Designing a minibinder for an Agaricales methyltransferase

How can a small protein grip a surface where oily side chains, which favor burial, lie beside charged ones, which favor water? That is the problem at this largely helical site on an S-adenosyl-L-methionine-dependent methyltransferase from Agaricales. All structures and outcomes here are computed, not measured, so real binding may differ.

Target: MSANTVDIRKAAYKLPTDVKEMDRLGIQHTLWSLLIGGLYPVSVSDRVESLLDAATAREKPPVVLDVGCGSAIWSIEMAKTFPQFQVVGFDLNAQKFSDAPTNFRFIQGDLSTTLLEFPGQADIIHCRCVAQHVVNPQALVRLLYESLRPGGLLLLADGDWIVYDQHKKLVEPFKWWESNTVTTSTRKSREPTSTVRLEEDSHGRSWYAGWLDFFGNLTKSKDYRPIEELVKSVEGWKVLDSRSYLSPINWPGEGIENGEDLGKVLNINQRNFFLGAKEIALRAGLSSEMIEIWGRHYEAEVETGRFYNVWYYLTALK

Starting binder, 64 residues: MDEEKIGEMTNIEVFLYVAEKIEGMTDEEVEEFLKELKPVLEKLGYSPNFITFLPGVFGYVLEN

Modelled complex:
């Protein structure tokens, strides 16, 4: 029964074969594909595929919006999987595409302004790793609702900044910025004579979890709430499913589907993230020596710590 | 300080704003600036965690 065993939501995706291919295919997209088993959860497969029938009946292509699409890998894979769909990706940052499908287009622009061009028009909206970065997450979720057709599908996903240990217990972050010992540095000027000194004794708290908490403080908007709470704060949504996924870092995890590949992909993702955040730490006045100390503890904890990160995926209808 | 402009910022934009603003200030001037900024951030709805995080990252501990 070969035709009935083909999972169309996986058709455009191949598992990476090595670290360089993972970088080429988009690390975060690969992470999500491994977490949920494809381009979207299997629980909405029938709904997504039913749009092929609706396209025929309406004589108009179904419209798919990818809000904050980044490199647009998700958009392009959707466009290739469903040539009958019109897929539109938008992001604040300029993007360049080689060999993009003809049913895909990109708009550079502010997400809120761009969404206003699609009132009640979208059959699917995908919004992945965006909501916590915008100034007003509730307003964004309201605009997503208004941009959907009645009965349209929301695919909303985001990460969390908490860490679980191998026993799935919360790991306490080392929050060095809360210590009075930070005040021992010279603070006469913000030029080279002003530095922040890290205390190496974390008193049993995690440097890895501390790094995530540090960046979470910089990334989360002031009104951000976990995506389930955020969606429920906006009237009209019918939530179909809302769940969390654990991703191991540098180990397979216990009972984690695709755990070996997830462990490798997450390690690459978090290392790139750590390296990108170093410039922010330097601007805060952390010395290169202090950042190196943090990096050393980060590497040691990731090597042996058997940690999980947490990711959320929500599907809802207008 | 410009509350309307700050209210349109994300946390990282506020962080960068502070980093630029305090460039060349003495410690006393920075502490004064951060003390003035704190109630503005509170009024604008920034989380208590972020409000505590911000001075601490720059090496300043503010007394209430």
């Amino acid at each position: 029964m070969s035709a009935n065993t083909v999972d169309i939501r996986k058709a455009a995706y191949k598992l990476p074969t090595d670290v360089k291919e993972m970088d080429r295919l988009g690390i975060q997209h690969t992470l999500w594909s491994l977490l949920i088993g494809g381009l979207y959860p299997v629980s909405v497969s029938d709904r997504v595929e039913s749009l092929l029938d609706a396209a025929t009946a309406r004589e108009k292509p179904p419209v798919v919006l990818d809000v904050g699409c980044g490199s647009a890998i998700w958009s392009i894979e959707m466009a290739k999987t469903f040539p009958q769909f019109q897929v539109v990706g938008f992001d604040l940052n300029a993007q360049k595409f080689s060999d993009a499908p003809t049913n895909f287009r990109f708009i550079q622009g502010d997400l809120s302004t761009t969404l206003l061009e699609f009132p009640g028009q979208a059959d699917i909206i995908h919004c992945r790793c965006v909501a916590q970065h915008v100034v007003n997450p509730q307003a964004l979720v309201r605009l997503l609702y208004e941009s959907l057709r009645p009965g349209g599908l929301l695919l909303l996903a985001d990460g969390d900044w908490i860490v679980y240990d191998q026993h799935k217990k919360l790991v306490e972050p080392f929050k060095w910025w809360e210590s009075n010992t930070v005040t021992t540095s010279t603070r006469k000027s913000r030029e080279p004579t002003s530095t922040v000194r890290l205390e190496e004794d974390s008193h049993g708290r995690s440097w890895y979890a501390g790094w995530l908490d540090f960046f979470g403080n910089l990334t989360k908007s002031k009104d951000y709430r976990p995506i389930e709470e955020l969606v429920k704060s906006v009237e009209g949504w019918k939530v179909l499913d809302s769940r969390s996924y654990l991703s191991p870092i540098n180990w397979p995890g216990e009972g984690i589907e695709n755990g070996e590949d997830l462990g490798k992909v997450l390690n690459i993702n978090q290392r790139n993230f750590f390296l990108g955040a170093k410039e922010i730490a330097l601007r805060a006045g952390l010395s290169s020596e202090m950042i190196e100390i943090w990096g050393r503890h980060y590497e040691a904890e990731v090597e042996t710590g058997r940690f999980y990160n947490v990711w959320y995926y929500l599907t809802a209808l207008k | 300080m410009d509350e309307e402009k700050i209210g349109e910022m994300t946390n990282i934009e506020v962080f960068l704003y502070v980093a630029e603003k305090i460039e060349g200030m003495t410690d006393e001037e920075v502490e004064e600036f951060l003390k003035e900024l704190k109630p503005v951030l509170e009024k604008l709805g920034y989380s208590p965690n972020f409000i505590t995080f911000l001075p601490g990252v720059f090496g300043y501990v503010l007394e209430n």

Each design edits the baseline, meaning the best binder so far.

1. In binder helix 2, Asn11 hydrogen-bonds to the target backbone at Asn217 and Lys220 and touches Leu218, while Ile22 meets target Arg190. Would one anticipate weaker binding from Asn11Gln with Ile22Tyr? Result: Yes, weaker binding is predicted, and the starting binder remains the baseline. No reliable binding arrangement emerges. The longer glutamine may misplace its amide, but either edit could be responsible.

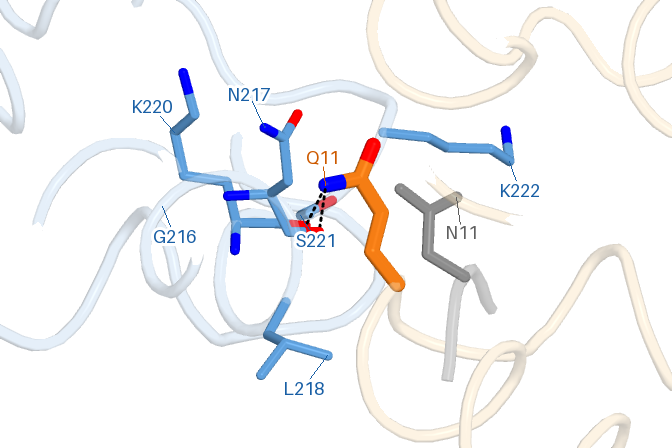
Asn11Gln near target Asn217, Leu218 and Lys220, with the old side chain gray, the new orange and target residues blue. Each close-up shows one of several predicted models, with close polar atoms joined by dashes; the description keeps to bonds found in a majority of the models.

2. In binder helix 4, Gly56 grazes target Trp176, Trp177 and Val182, and Val57 rests against target Trp177, Phe214 and Ala284. True or false: Gly56Gln with Val57Phe would favor binding? Result: True, as modelled, and this becomes the baseline. The binder shifts, with Gln56 meeting target Glu178 and Phe57 meeting target Trp176, Trp177 and Phe214. Binder Ile12 gains packing against target Tyr13 and Leu218, and binder Phe15 trades target Arg283 for Phe214, while some contacts with target Arg187 and Arg190 disappear. The new ring plausibly fills the aromatic patch better, though neither edit is tested alone.

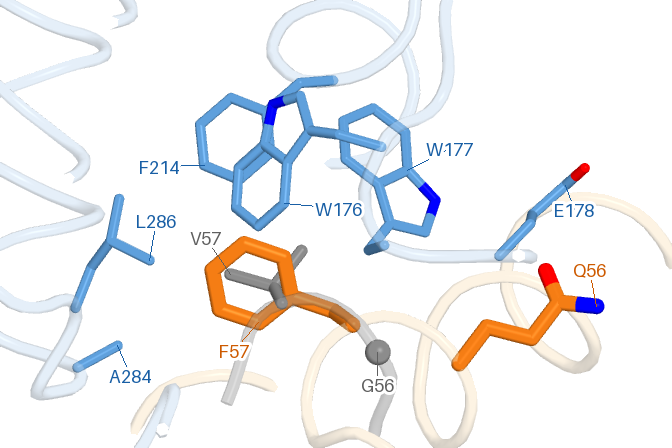
Gly56Gln and Val57Phe beside target Trp176, Trp177, Glu178 and Phe214.

3. Glu23, in a binder loop, has no lasting target contact. Which binds more tightly, Glu23Arg or the baseline? Result: Neither; they are predicted to be about equivalent, so the baseline stays. The binder shifts, but the arginine only brushes target Arg283, probably too little for its charge to matter.

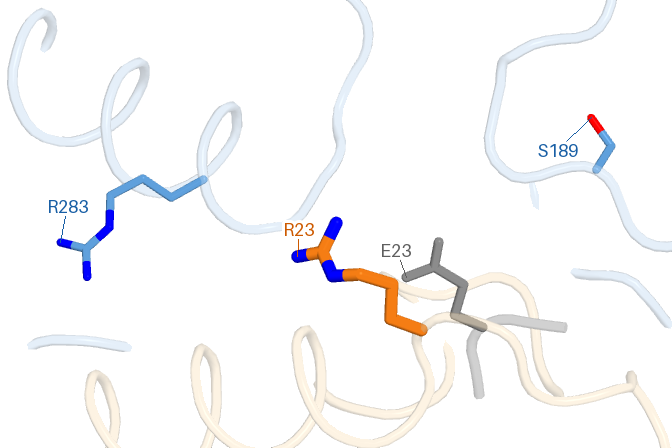
Glu23Arg with target Ser189 and Arg283.

4. Ile12 in binder helix 2 touches target Tyr13 and Leu218, and Phe53 in binder helix 4 lies against target Trp177, Phe214, Asn217 and Leu218. How do Ile12His and Phe53Val together affect recognition? Result: Predicted recognition suffers greatly, and both are dropped. The binder cannot be placed with confidence. Added polarity at 12 and a missing ring at 53 could each erode hydrophobic packing.

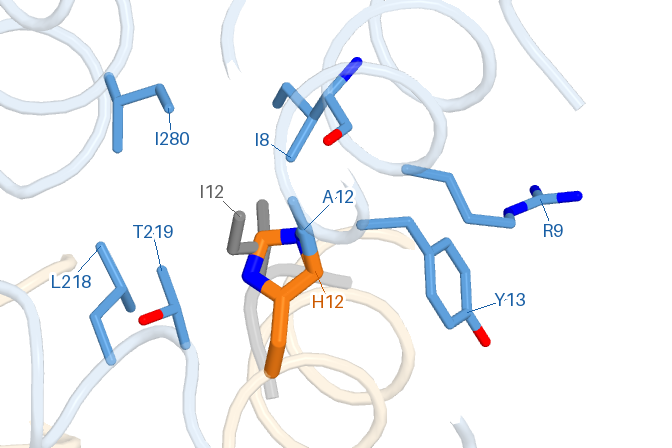
Ile12His near target Tyr13, Leu218 and Ile280.

5. Along binder helix 2, Ile12 meets target Tyr13 and Leu218, and Leu16 leans on target Arg283. Does the binder attach better after Ile12Asp with Leu16Lys? Result: No, it is expected to attach far less well, and the baseline stands. The new contacts are uncertain. Aspartate may be costly to bury, and lysine may repel the target arginine.

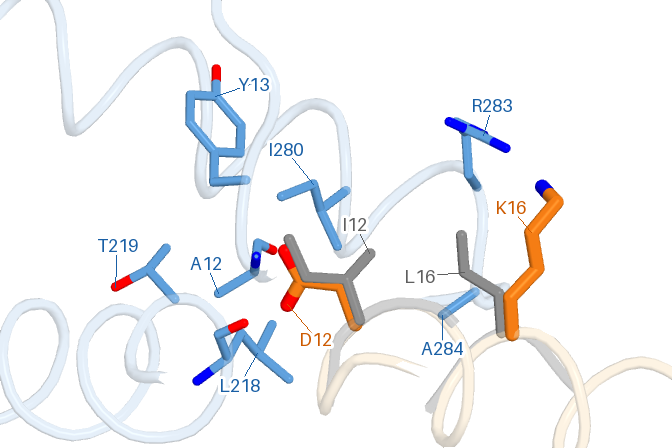
Ile12Asp and Leu16Lys, overlaid on the baseline's pose, near target Tyr13, Leu218 and Arg283.

6. Binder Asn11 hydrogen-bonds to the backbone of target Asn217 and Lys220, while binder Phe57 sits among target Trp176, Trp177 and Phe214. Would one expect Asn11Asp with Phe57Tyr to bind less well? Result: Yes, much weaker binding is predicted, and neither edit is kept. No dependable complex is found. Aspartate lacks asparagine's side-chain hydrogen-bond donor, and tyrosine brings a hydroxyl to an oily patch, so both may contribute.

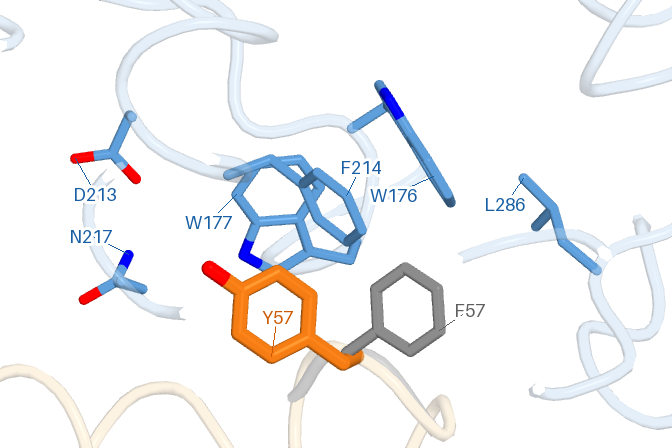
Phe57Tyr, overlaid on the baseline's pose, near target Trp176, Trp177 and Phe214.

7. Binder Phe57 contacts those same three target rings. True or false: Phe57Tyr alone would favor binding? Result: False; it is predicted to disfavor binding, so phenylalanine stays. Tyrosine keeps target Trp176 and Phe214 but exchanges Trp177 for Ala284, and binder Ile12 loses target Tyr13. Accommodating the hydroxyl may displace the ring. The larger loss in design 6 suggests that Asn11Asp adds harm there.

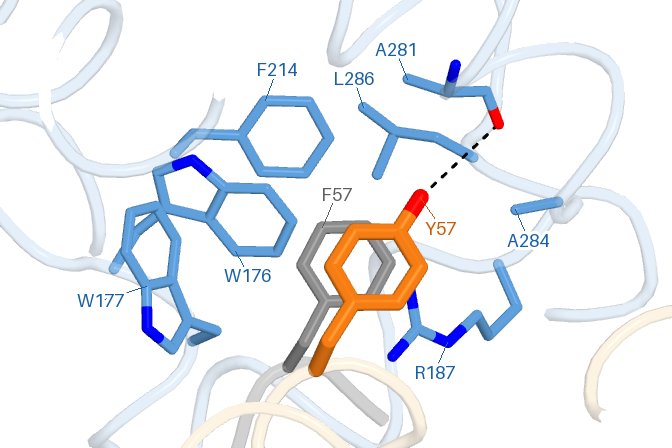
Phe57Tyr with target Trp176, Trp177, Phe214 and Ala284.

8. Ala19 in binder helix 2 sits against target Ala284. Comparing Ala19Leu with the baseline, which binds more tightly? Result: The baseline, by a wide predicted margin, and it is retained. The variant has no well-defined placement. Two alanines can approach closely, so leucine probably crowds the junction.

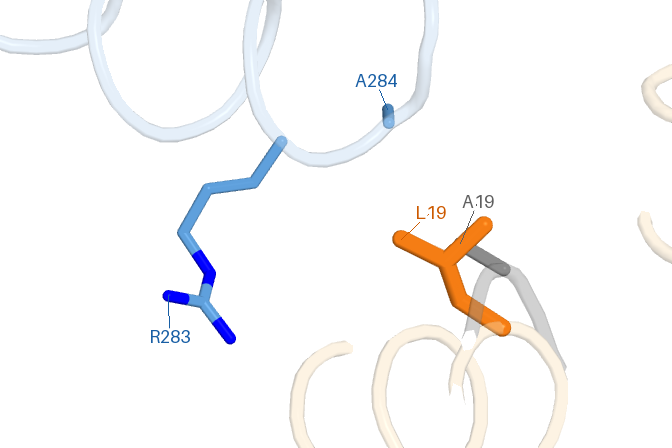
Ala19Leu beside target Arg283 and Ala284.

9. Binder Ile12 touches target Tyr13 and Leu218, whereas binder Glu23 has no regular target partner. What does Ile12Tyr with Glu23Arg do to recognition? Result: Modelled recognition suffers severely, and the pair is discarded. No trustworthy contacts can be assigned. Because Glu23Arg alone is roughly neutral, suspicion falls on the tyrosine, which may be too bulky here.

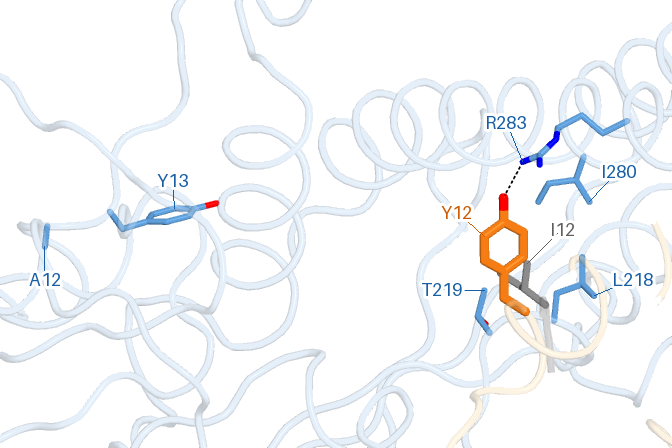
Ile12Tyr near target Tyr13, Leu218 and Ile280.

10. Binder Ile12 offers target Tyr13 and Leu218 a branched hydrocarbon. Does the binder attach better after Ile12Asp alone? Result: No, it is predicted to attach less well, so isoleucine stays. Aspartate still touches both residues and makes a backbone-to-backbone hydrogen bond with target Leu218, but its charge likely suits these neighbors poorly. The steeper decline in design 5 suggests an added cost from Leu16Lys.

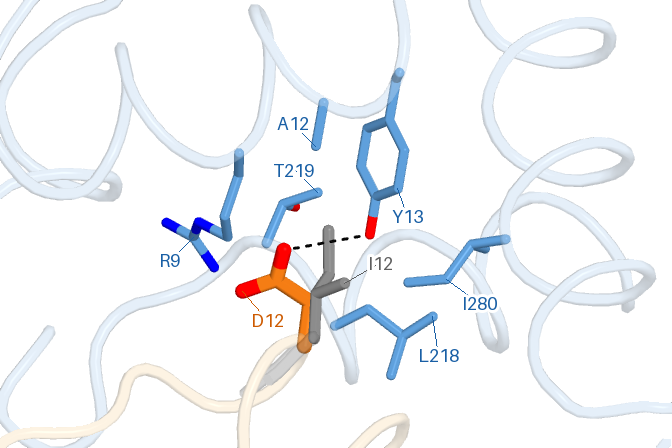
Ile12Asp with target Arg9, Tyr13 and Leu218.

11. Phe15 in binder helix 2 spans target Phe214, Leu218, Ile280 and Ala284, and binder Phe57 meets target Trp176, Trp177 and Phe214. Would one anticipate weaker binding from Phe15Val with Phe57Ile? Result: Yes, far weaker binding is predicted, and the baseline is unchanged. The binder's position becomes uncertain. Both replacements are hydrophobic, so lost size or ring shape is the likely cause, though their shares cannot be separated.

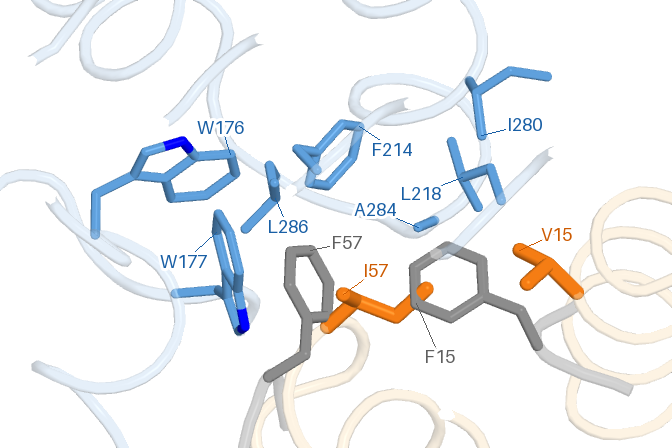
Phe15Val and Phe57Ile among target Trp176, Trp177, Phe214, Leu218 and Ile280.

12. Tyr46, in a binder loop, rests on target Lys222, and Gly59 in binder helix 4 has no persistent target contact. True or false: Tyr46Phe with Gly59Ala would favor binding? Result: True, with a large predicted gain, making this the baseline. Phe46 still meets target Lys222, and Ala59 gains no partner. The binder shifts, however, bringing its Tyr60 against target Trp176 and Trp177 and its Phe57 against target Ala284. Its Ile12 and Phe15 lose target Tyr13 and Phe214, respectively. Alanine may steady the helix and phenylalanine may be easier to bury, but contacts at the edited positions do not explain the gain.

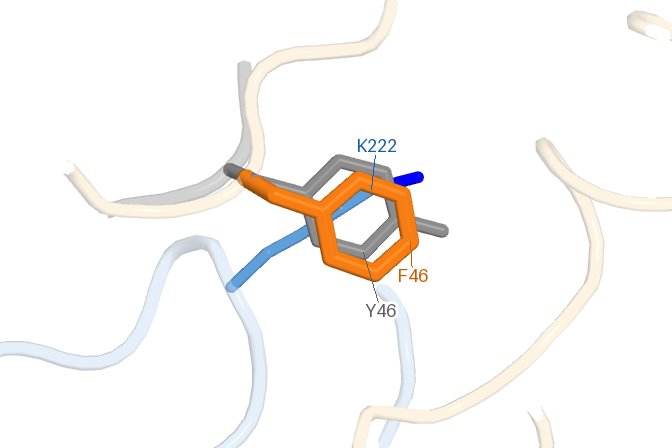
Tyr46Phe beside target Lys222.

13. In binder helix 4, Phe53 covers target Trp177, Phe214, Asn217 and Leu218, and Val61 touches target Gly285 and Leu286. Which binds more tightly, Phe53Arg with Val61Ile or the baseline? Result: The baseline is predicted to bind far more tightly and is kept. The variant finds no convincing fit. Replacing a well-packed ring with a charge seems the likelier cause, although the larger isoleucine could contribute.

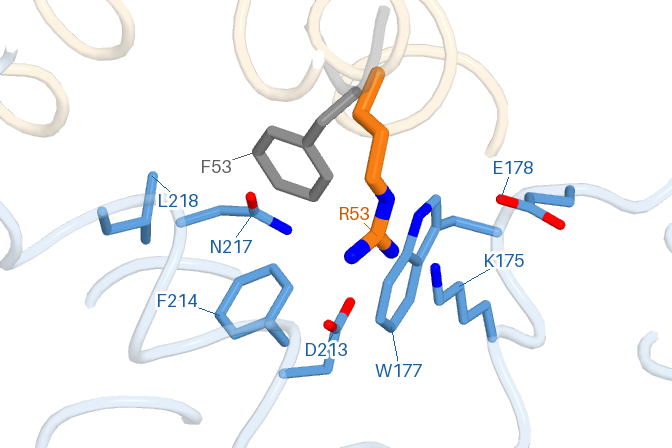
Phe53Arg, overlaid on the baseline's pose, near target Trp177, Phe214, Asn217 and Leu218.

14. Asn49 in binder helix 4 only just reaches target Asn217. How does Asn49Lys affect recognition? Result: Predicted recognition improves, and the edit joins the baseline. Lysine forms a salt bridge with target Asp213 and a hydrogen bond to Asn217, while the backbone of binder Leu44 gains a hydrogen bond to target Lys222. The longer, positive side chain appears to reach partners that asparagine cannot engage well.

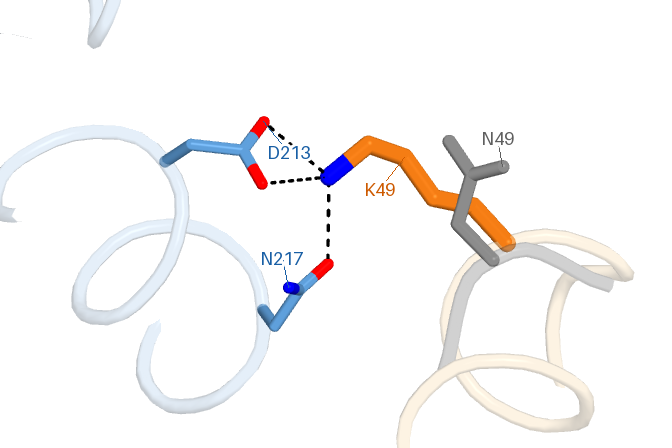
Asn49Lys with target Asp213 and Asn217.

Design 14 is the best overall. It carries Tyr46Phe, Asn49Lys, Gly56Gln, Val57Phe and Gly59Ala, has a confidently modelled interface, and is predicted to bind far better than the starting binder.

Final binder: MDEEKIGEMTNIEVFLYVAEKIEGMTDEEVEEFLKELKPVLEKLGFSPKFITFLPQFFAYVLEN

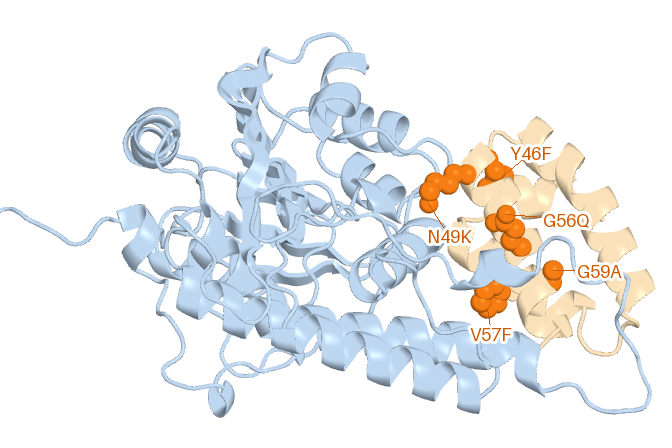
The final complex, with the target pale blue, the binder pale orange and side chains that differ from the start as orange spheres.

What does this target want from a binder? The predictions favor a hydrophobic core spread across two binder helices. Helix 2 sets Ile12 and Phe15 against target Leu218 and Ile280, Leu16 against target Arg283, and a small Ala19 against target Ala284. Helix 4 presents the rings of Phe53, Phe57 and Tyr60 to the target patch of Trp176, Trp177 and Phe214. Around this core, they favor matched polar groups: an asparagine at binder position 11 for the target backbone and a lysine at 49 for target Asp213. Binder Phe46, Gln56 and Ala59 are supported only as parts of paired edits.

In the binder, the predictions disfavor a negative charge at 12, leucine's bulk at 19 and a ring hydroxyl at 57. Less certainly, paired edits argue against altering Asn11, placing a ring at 12, adding positive charge at 16 or 53, and shrinking the phenylalanines at 15, 53 and 57.